# Shaping a nanobody against the toxin RelE

The surface this nanobody covers is a stretch of β-strands and adjoining loops, where isoleucine and histidine side chains lie among positively charged arginine and lysine. It belongs to Streptomyces RelE, the mRNA-degrading toxin of the RelBE toxin-antitoxin system.

Target sequence: MSRYRIQYAGEAEKVRNQMPTAFRARFDAAMASTLGNDPYGHGSRPAVPGQEPTRRHATVAGAIVRYYVGGSPSLVVTAVKIIHG

Starting nanobody: QVQLQESGGGLVQAGGSLRLSCVASGRTSEIDPMVWFRQAPGKERKFVAAILDELTSYAESVKGRFTISRDNAKNTVHLQMNSLKPEDTAVYYCHSETEDGYYTYWGKGTQVTVSS

The predicted pose of the binder on its target:
Amino acid sequence: MSRYRIQYAGEAEKVRNQMPTAFRARFDAAMASTLGNDPYGHGSRPAVPGQEPTRRHATVAGAIVRYYVGGSPSLVVTAVKIIHG
Amino acid sequence: QVQLQESGGGLVQAGGSLRLSCVASGRTSEIDPMVWFRQAPGKERKFVAAILDELTSYAESVKGRFTISRDNAKNTVHLQMNSLKPEDTAVYYCHSETEDGYYTYWGKGTQVTVSS
Repeated sequence: MSRYRIQYAGEAEKVRNQMPTAFRARFDAAMASTLGNDPYGHGSRPAVPGQEPTRRHATVAGAIVRYYVGGSPSLVVTAVKIIHG
Repeated sequence: QVQLQESGGGLVQAGGSLRLSCVASGRTSEIDPMVWFRQAPGKERKFVAAILDELTSYAESVKGRFTISRDNAKNTVHLQMNSLKPEDTAVYYCHSETEDGYYTYWGKGTQVTVSS
């Protein structure tokens, strides 16, 4: 179980649901093992430098992900945009 | 409104290289990712590469051969295509959208033909 719960909202939920089954499995595992344990690591960067440090971009399993980090007590990563091919 | 214009397509021998450009004009501060798609005759449009800020994503079929980049001083995105194969023959389209995805934009496309 990762430290952060991963959830999908907006267009990211639709994109994830449309992923090929094998890739979605790899993507889910990578989300849990990277951002799920350290949403500020793994090449994460703020979407706008110097603003809203919890609104992040990262690459996960080759896909670009925009997400928000919810801290204690909820500990949640909410992906809102995914760009993959 | 945003307009996207591709250029740089043409005919090239297998193993060769091409550099595509996509110039965005209009309200370009409102668009988020810049994305290349391609469409071979009779096939559906397929993702090639995307860039958002400094993050990039590539289709497996082009990884290691194609490089997407953005000119920070200009609203121009490039696709450097190396080691071209006949399978890369397609119309290449530049695509973007607003942050919320409500408005989407497509260029007219540029033809790339790779001869064996």

All structures and binding outcomes here come from computation, and none is measured. Residues are numbered sequentially along each chain, with no antibody numbering scheme.

In the starting design, the binder's CDR2 loop lies against target H57 and I64, while its P33 and framework residue F47 meet target I83. Binder D32, E54, E97 and E99 form salt bridges with target R66, R45, K81 and R55, respectively. Each trial modifies the running best, initially this design.

## Trial 1: L52Y

With L52Y, predicted binding deteriorates versus the running best. The binder's L52, in CDR2, rests against target H57 and I64. Tyrosine brings a larger, rigid ring and a hydroxyl, which may not fit there, although the variant has no reliable pose in which to check. Leucine stays.

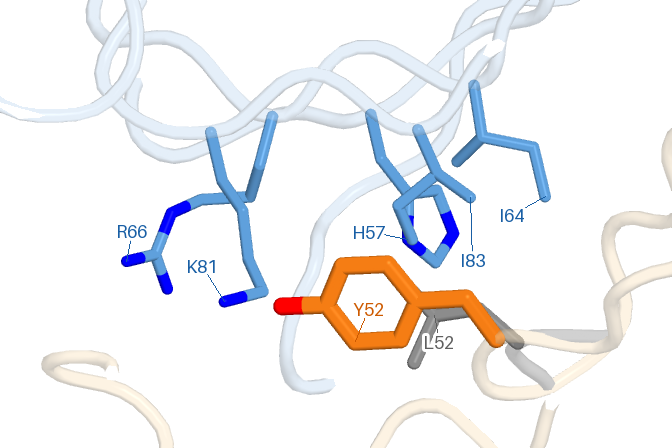
L52Y, with the old side chain in gray, the new one in orange, and target H57, I64, R66, K81 and I83 in blue. These views use one predicted model apiece and draw its polar contacts as dashes; a bond that most other predictions lack is treated as absent in the text.

## Trial 2: D32Y

Against the target, the D32Y form is predicted to perform worse than the running best. In CDR1, the binder's D32 pairs with target R66, and a neutral tyrosine cannot replace that salt bridge. Lost charge or added bulk could be responsible, but the new contacts are uncertain. Aspartate is retained.

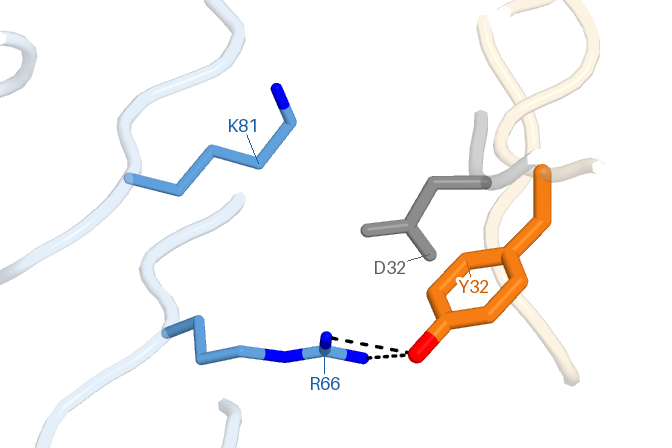
D32Y beside target R66 and K81.

## Trial 3: D32M/L52M/E99L

The D32M/L52M/E99L variant is expected to bind the target worse. It removes the acidic partners of target R66 and R55, in CDR1 and CDR3, and puts a more flexible methionine in place of the leucine against target H57 and I64. Hydrophobic side chains are plausibly poor partners for these arginines, but with three substitutions and no dependable pose, the cost cannot be apportioned. None is kept.

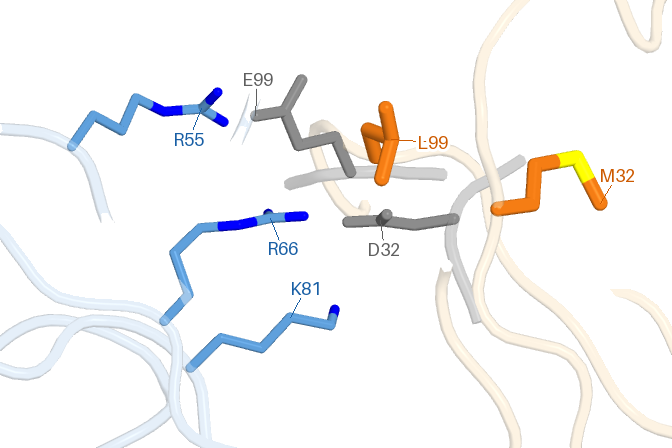
E99L and D32M laid onto the earlier design's pose, with target R55, R66 and K81.

## Trial 4: L55F

With L55F, computed binding improves over the running best. The binder's L55, in CDR2, touches target H57, A58 and I64. Phenylalanine preserves those contacts and also reaches target R45. An aromatic face can lie favorably against arginine and histidine, so broader packing is a likely explanation. F55 is carried forward.

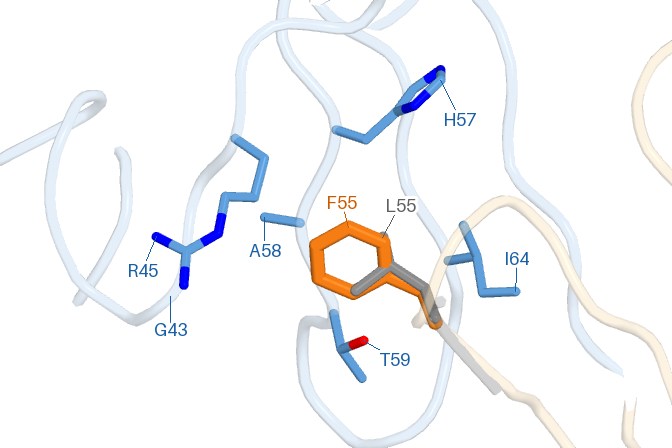
L55F among target R45, H57, A58 and I64.

## Trial 5: F55I/S57D

The F55I/S57D form is predicted to perform far worse than the running best. Isoleucine removes the ring that reaches target R45. Aspartate replaces the binder's S57, a small CDR2 residue that hydrogen-bonds to the backbone of target G62 and touches target I64. A charge could be costly beside that hydrophobic side chain, but the pose is unresolved and either substitution may be at fault. Both are dropped.

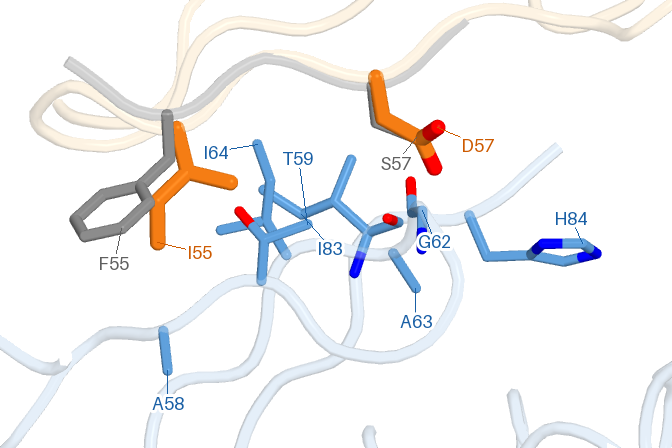
F55I/S57D laid onto the earlier design's pose, near target A58, G62 and I64.

## Trial 6: P33S/E97Q

The P33S/E97Q variant is expected to bind about as well as the running best. Proline in CDR1 sits against target I83, whereas serine only grazes target K81 and I83. In CDR3, glutamine gives up the salt bridge to target K81 but also removes a negative charge near target E11. Binder D32 gains a bridge to K81, so losses and gains may cancel. The running best is unchanged.

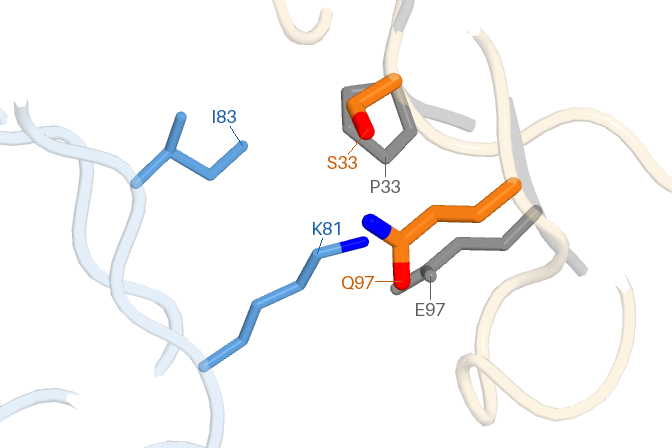
P33S/E97Q with target K81 and I83.

## Trial 7: P33M

With P33M, modelled binding deteriorates versus the running best. The binder's compact proline, which contacts target I83, gives way to a long side chain. No trustworthy pose emerges, but the tolerance of serine in trial 6 suggests that room here is limited. Methionine is not adopted.

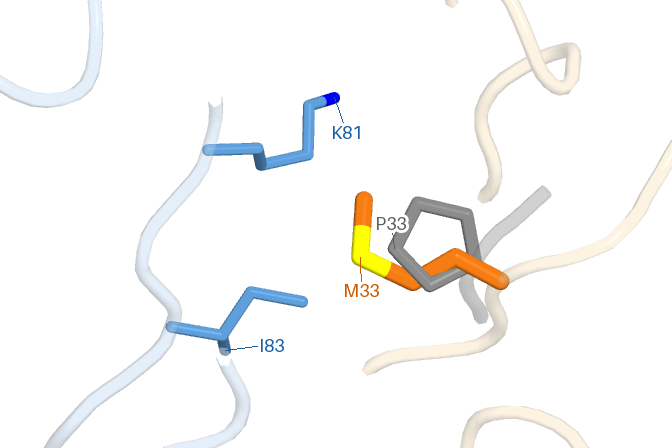
P33M next to target K81 and I83.

## Trial 8: L52Y

The L52Y form, now made with F55 present, is predicted to perform far worse than the running best. Binder L52 and F55 both lean on target H57 and I64, so a second ring might crowd that shared patch. This remains an inference, since the variant cannot be placed with confidence. L52 stays.

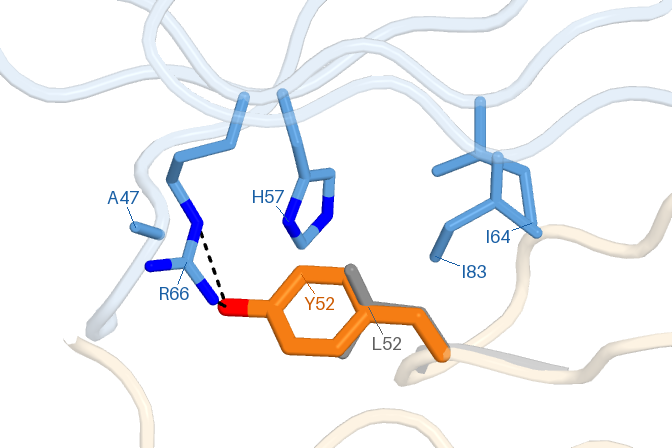
L52Y with target A47, H57, I64, R66 and I83.

## Trial 9: D32T/E97Q/E99I

The D32T/E97Q/E99I variant is expected to bind the target far worse. It neutralizes the binder's partners for target R66, K81 and R55 together, and yields no reliable pose. Unlike in trial 6, there is no D32 to take over K81. The result fits a need for negative charge against this basic surface, without singling out one bridge. All three acids are retained.

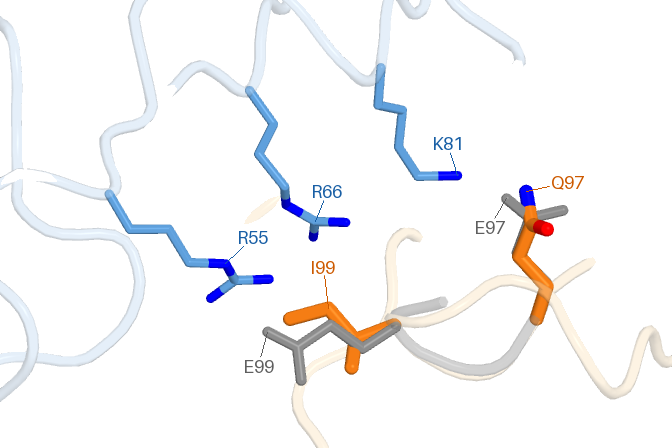
E99I and E97Q laid onto the earlier design's pose, with target R55, R66 and K81.

## Trial 10: S57H

With S57H, predicted binding deteriorates sharply versus the running best. The binder's serine lies against target I64 and within hydrogen-bonding reach of the target G62 backbone. An imidazole ring may be too large for such close quarters, though its placement is uncertain. The substitution is set aside.

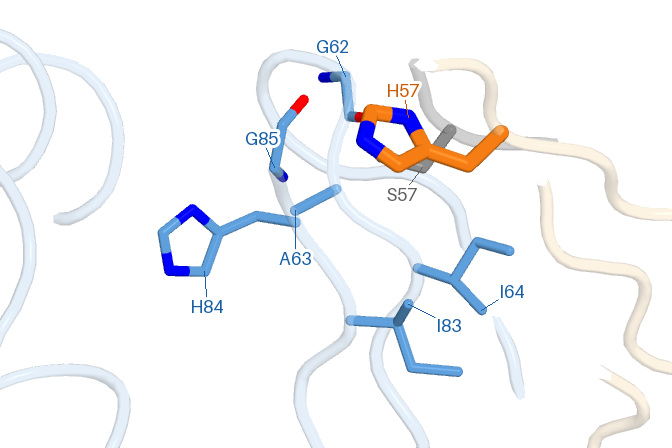
The binder's S57H near target G62, I64, I83 and H84.

## Trial 11: F55Y

Against the target, the F55Y form is computed to perform far worse than the running best. The only addition is a hydroxyl on the ring that nestles among target R45, H57, A58 and I64. It might clash, or lose its water without finding a hydrogen-bond partner; there is no dependable pose to distinguish these. Phenylalanine remains.

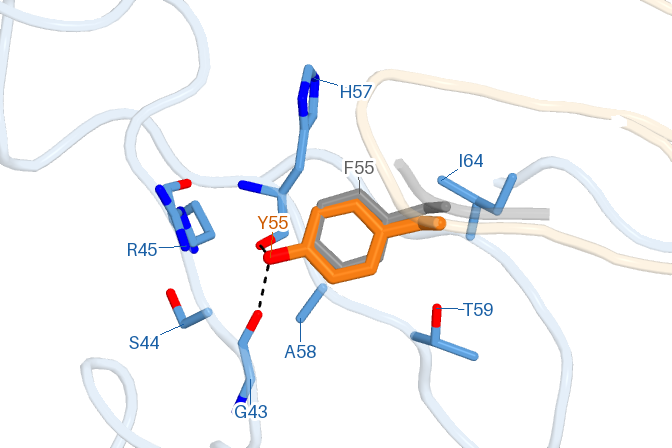
F55Y among target G43, R45, H57, A58 and I64.

## Trial 12: L52F

The L52F variant is expected to bind the target far worse. How the ring would meet target H57 and I64, the leucine's partners, is unresolved. Because phenylalanine has no hydroxyl, the losses with both aromatics point toward size or shape as the problem. Leucine is kept.

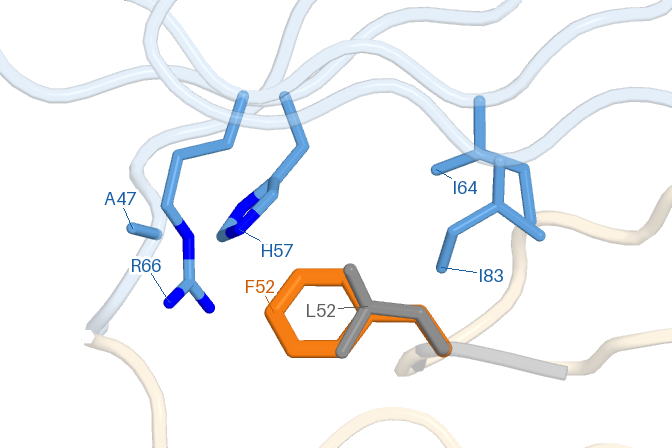
L52F beside target H57, I64, R66 and I83.

## Trial 13: E54A/T56R/E97Q

With E54A/T56R/E97Q, modelled binding falls far below the running best. The binder loses the acids that pair with target R45 and K81, while its T56, which only brushes target T59, G62 and I64, becomes a long, positive arginine. All three shift the charge in a direction likely to disfavor a basic surface. The pose is uncertain, no single cause is isolated, and none is kept.

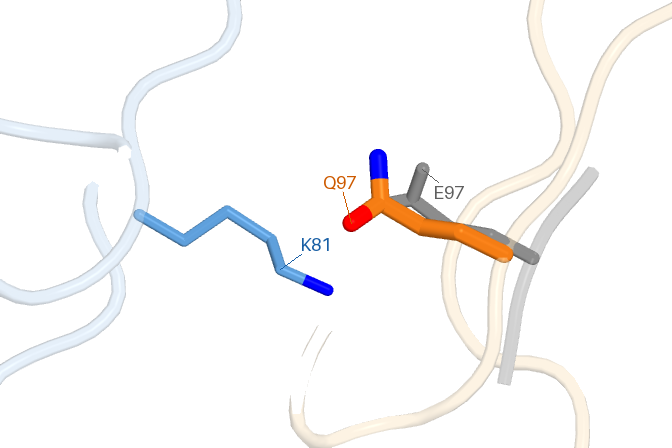
E97Q with target K81.

## Trial 14: P33A/D53A

The P33A/D53A form is predicted to perform far better than the running best. Binder P33 contacts target I83, and D53 in CDR2 hydrogen-bonds to target H57. Their replacements make only glancing contact, A33 with target K81 and I83, and A53 with target H57.

The gains appear elsewhere: binder D32 adds a salt bridge to target K81, binder L52 reaches target I83, and binder E97 no longer lies near the like-charged target E11. Smaller side chains may let the loops settle more favorably, though neither substitution can be credited alone. Both are carried forward.

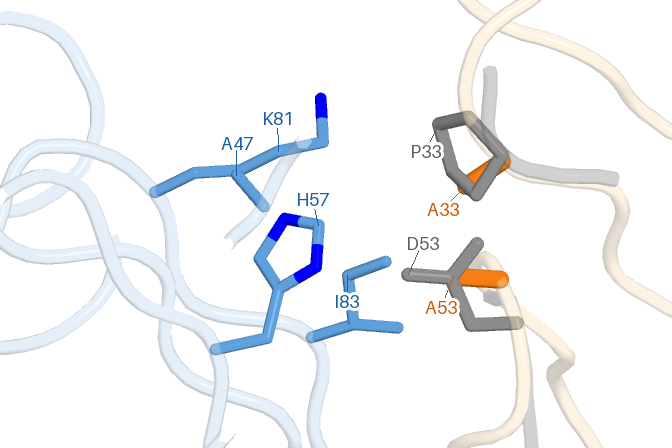
P33A/D53A with target A47, H57, K81 and I83.

## Trial 15: E97D

The E97D variant is expected to bind the target better. Both glutamate and aspartate at this CDR3 position form a salt bridge with target K81, so the contacts do not explain the gain. Possibly the shorter side chain gives up less freedom in making the same pair. D97 joins the running best.

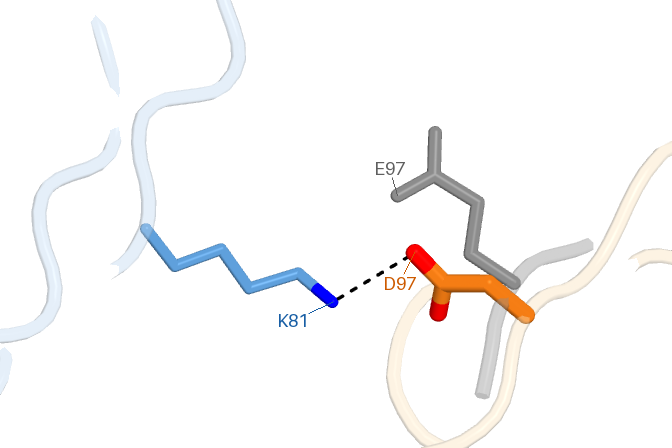
E97D beside target K81.

## Trial 16: I31L

With I31L, predicted binding holds steady versus the running best. Neither side chain at this CDR1 position makes lasting contact with the target. Elsewhere, binder F47 gains contact with target I83 as binder L52 loses it, and the bridge from binder D97 to target K81 disappears, apparently at little net cost. Isoleucine stays.

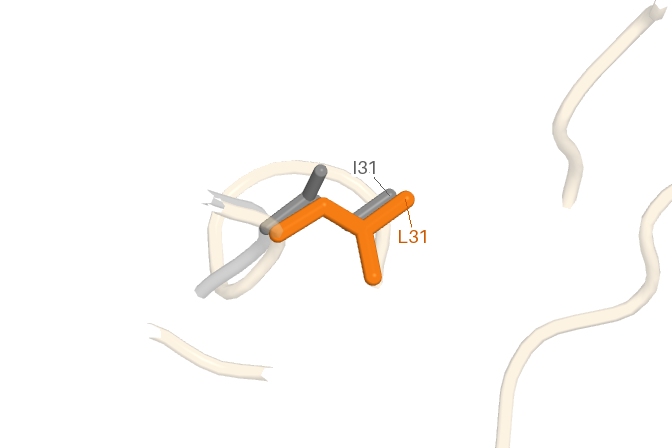
I31L, with no target residue close enough to be drawn.

## Trial 17: S57R

The S57R form is computed to perform far worse than the running best. Like serine, arginine hydrogen-bonds to the target G62 backbone and touches target I64. It also lies against target H84 and bonds to its backbone, while binder T98 gains a backbone hydrogen bond to target K81. However, binder F47 loses its contact with H84.

The added contacts do not account for so large a loss. Bulk or positive charge may outweigh them, a reminder that more contacts need not mean a better design. Arginine is not kept.

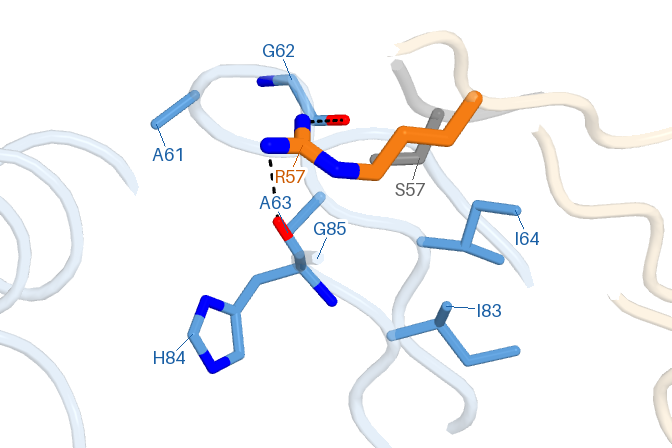
S57R among target G62, I64, I83, H84 and G85.

## Trial 18: S57A/Y103G/T104Q

The S57A/Y103G/T104Q variant is expected to bind the target better. Alanine forgoes the hydrogen bond to target G62 but still meets target I64, and binder F47 regains contact with target I83. Binder positions 103 and 104, in CDR3, have no persistent target contact before or after. A small residue at binder position 57 fits the earlier trials, but the CDR3 substitutions could contribute indirectly. All three are carried forward.

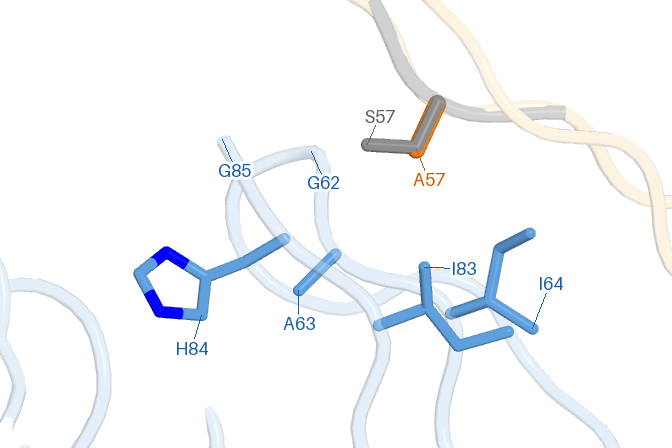
S57A near target G62, I64, I83 and H84.

## The resulting design

The overall best is the trial 18 design, P33A/D53A/L55F/S57A/E97D/Y103G/T104Q. It is predicted to bind far better than the start, with a confidently modelled interface.

Final sequence: QVQLQESGGGLVQAGGSLRLSCVASGRTSEIDAMVWFRQAPGKERKFVAAILAEFTAYAESVKGRFTISRDNAKNTVHLQMNSLKPEDTAVYYCHSDTEDGYGQYWGKGTQVTVSS

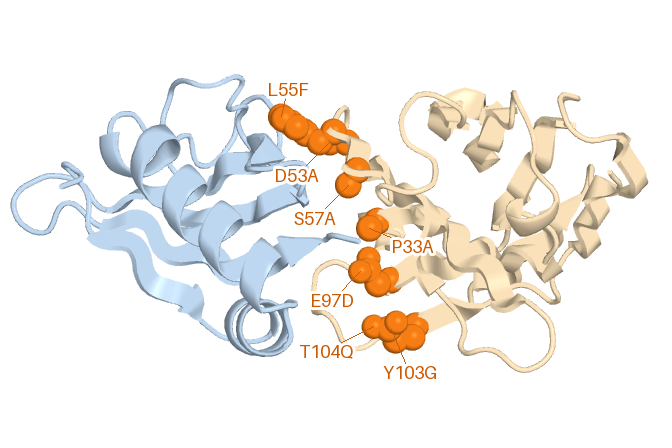
The whole final complex, with the target in pale blue, the binder in pale orange, and side chains that differ from the start as orange spheres.

## What this target wants from a binder

The predictions favor closely fitted hydrophobic packing. Leucine at binder position 52 spans target H57, I64, K81 and I83, and phenylalanine at 55 covers target R45, H57, A58 and I64. The binder's framework F47, never varied, lies against target I83, H84 and G85.

Around that packing, they favor acidic side chains: binder D32 for target R66 and K81, D97 for target K81, and E99 for target R55. They also favor small residues at binder positions 33, 53 and 57, even at the price of hydrogen bonds, although these alanines are tested only in combinations.

On the binder, the predictions argue against aromatics at 52, tyrosine at 32 or 55, long or bulky side chains at 33 and 57, and removing several acidic partners of this basic surface at once.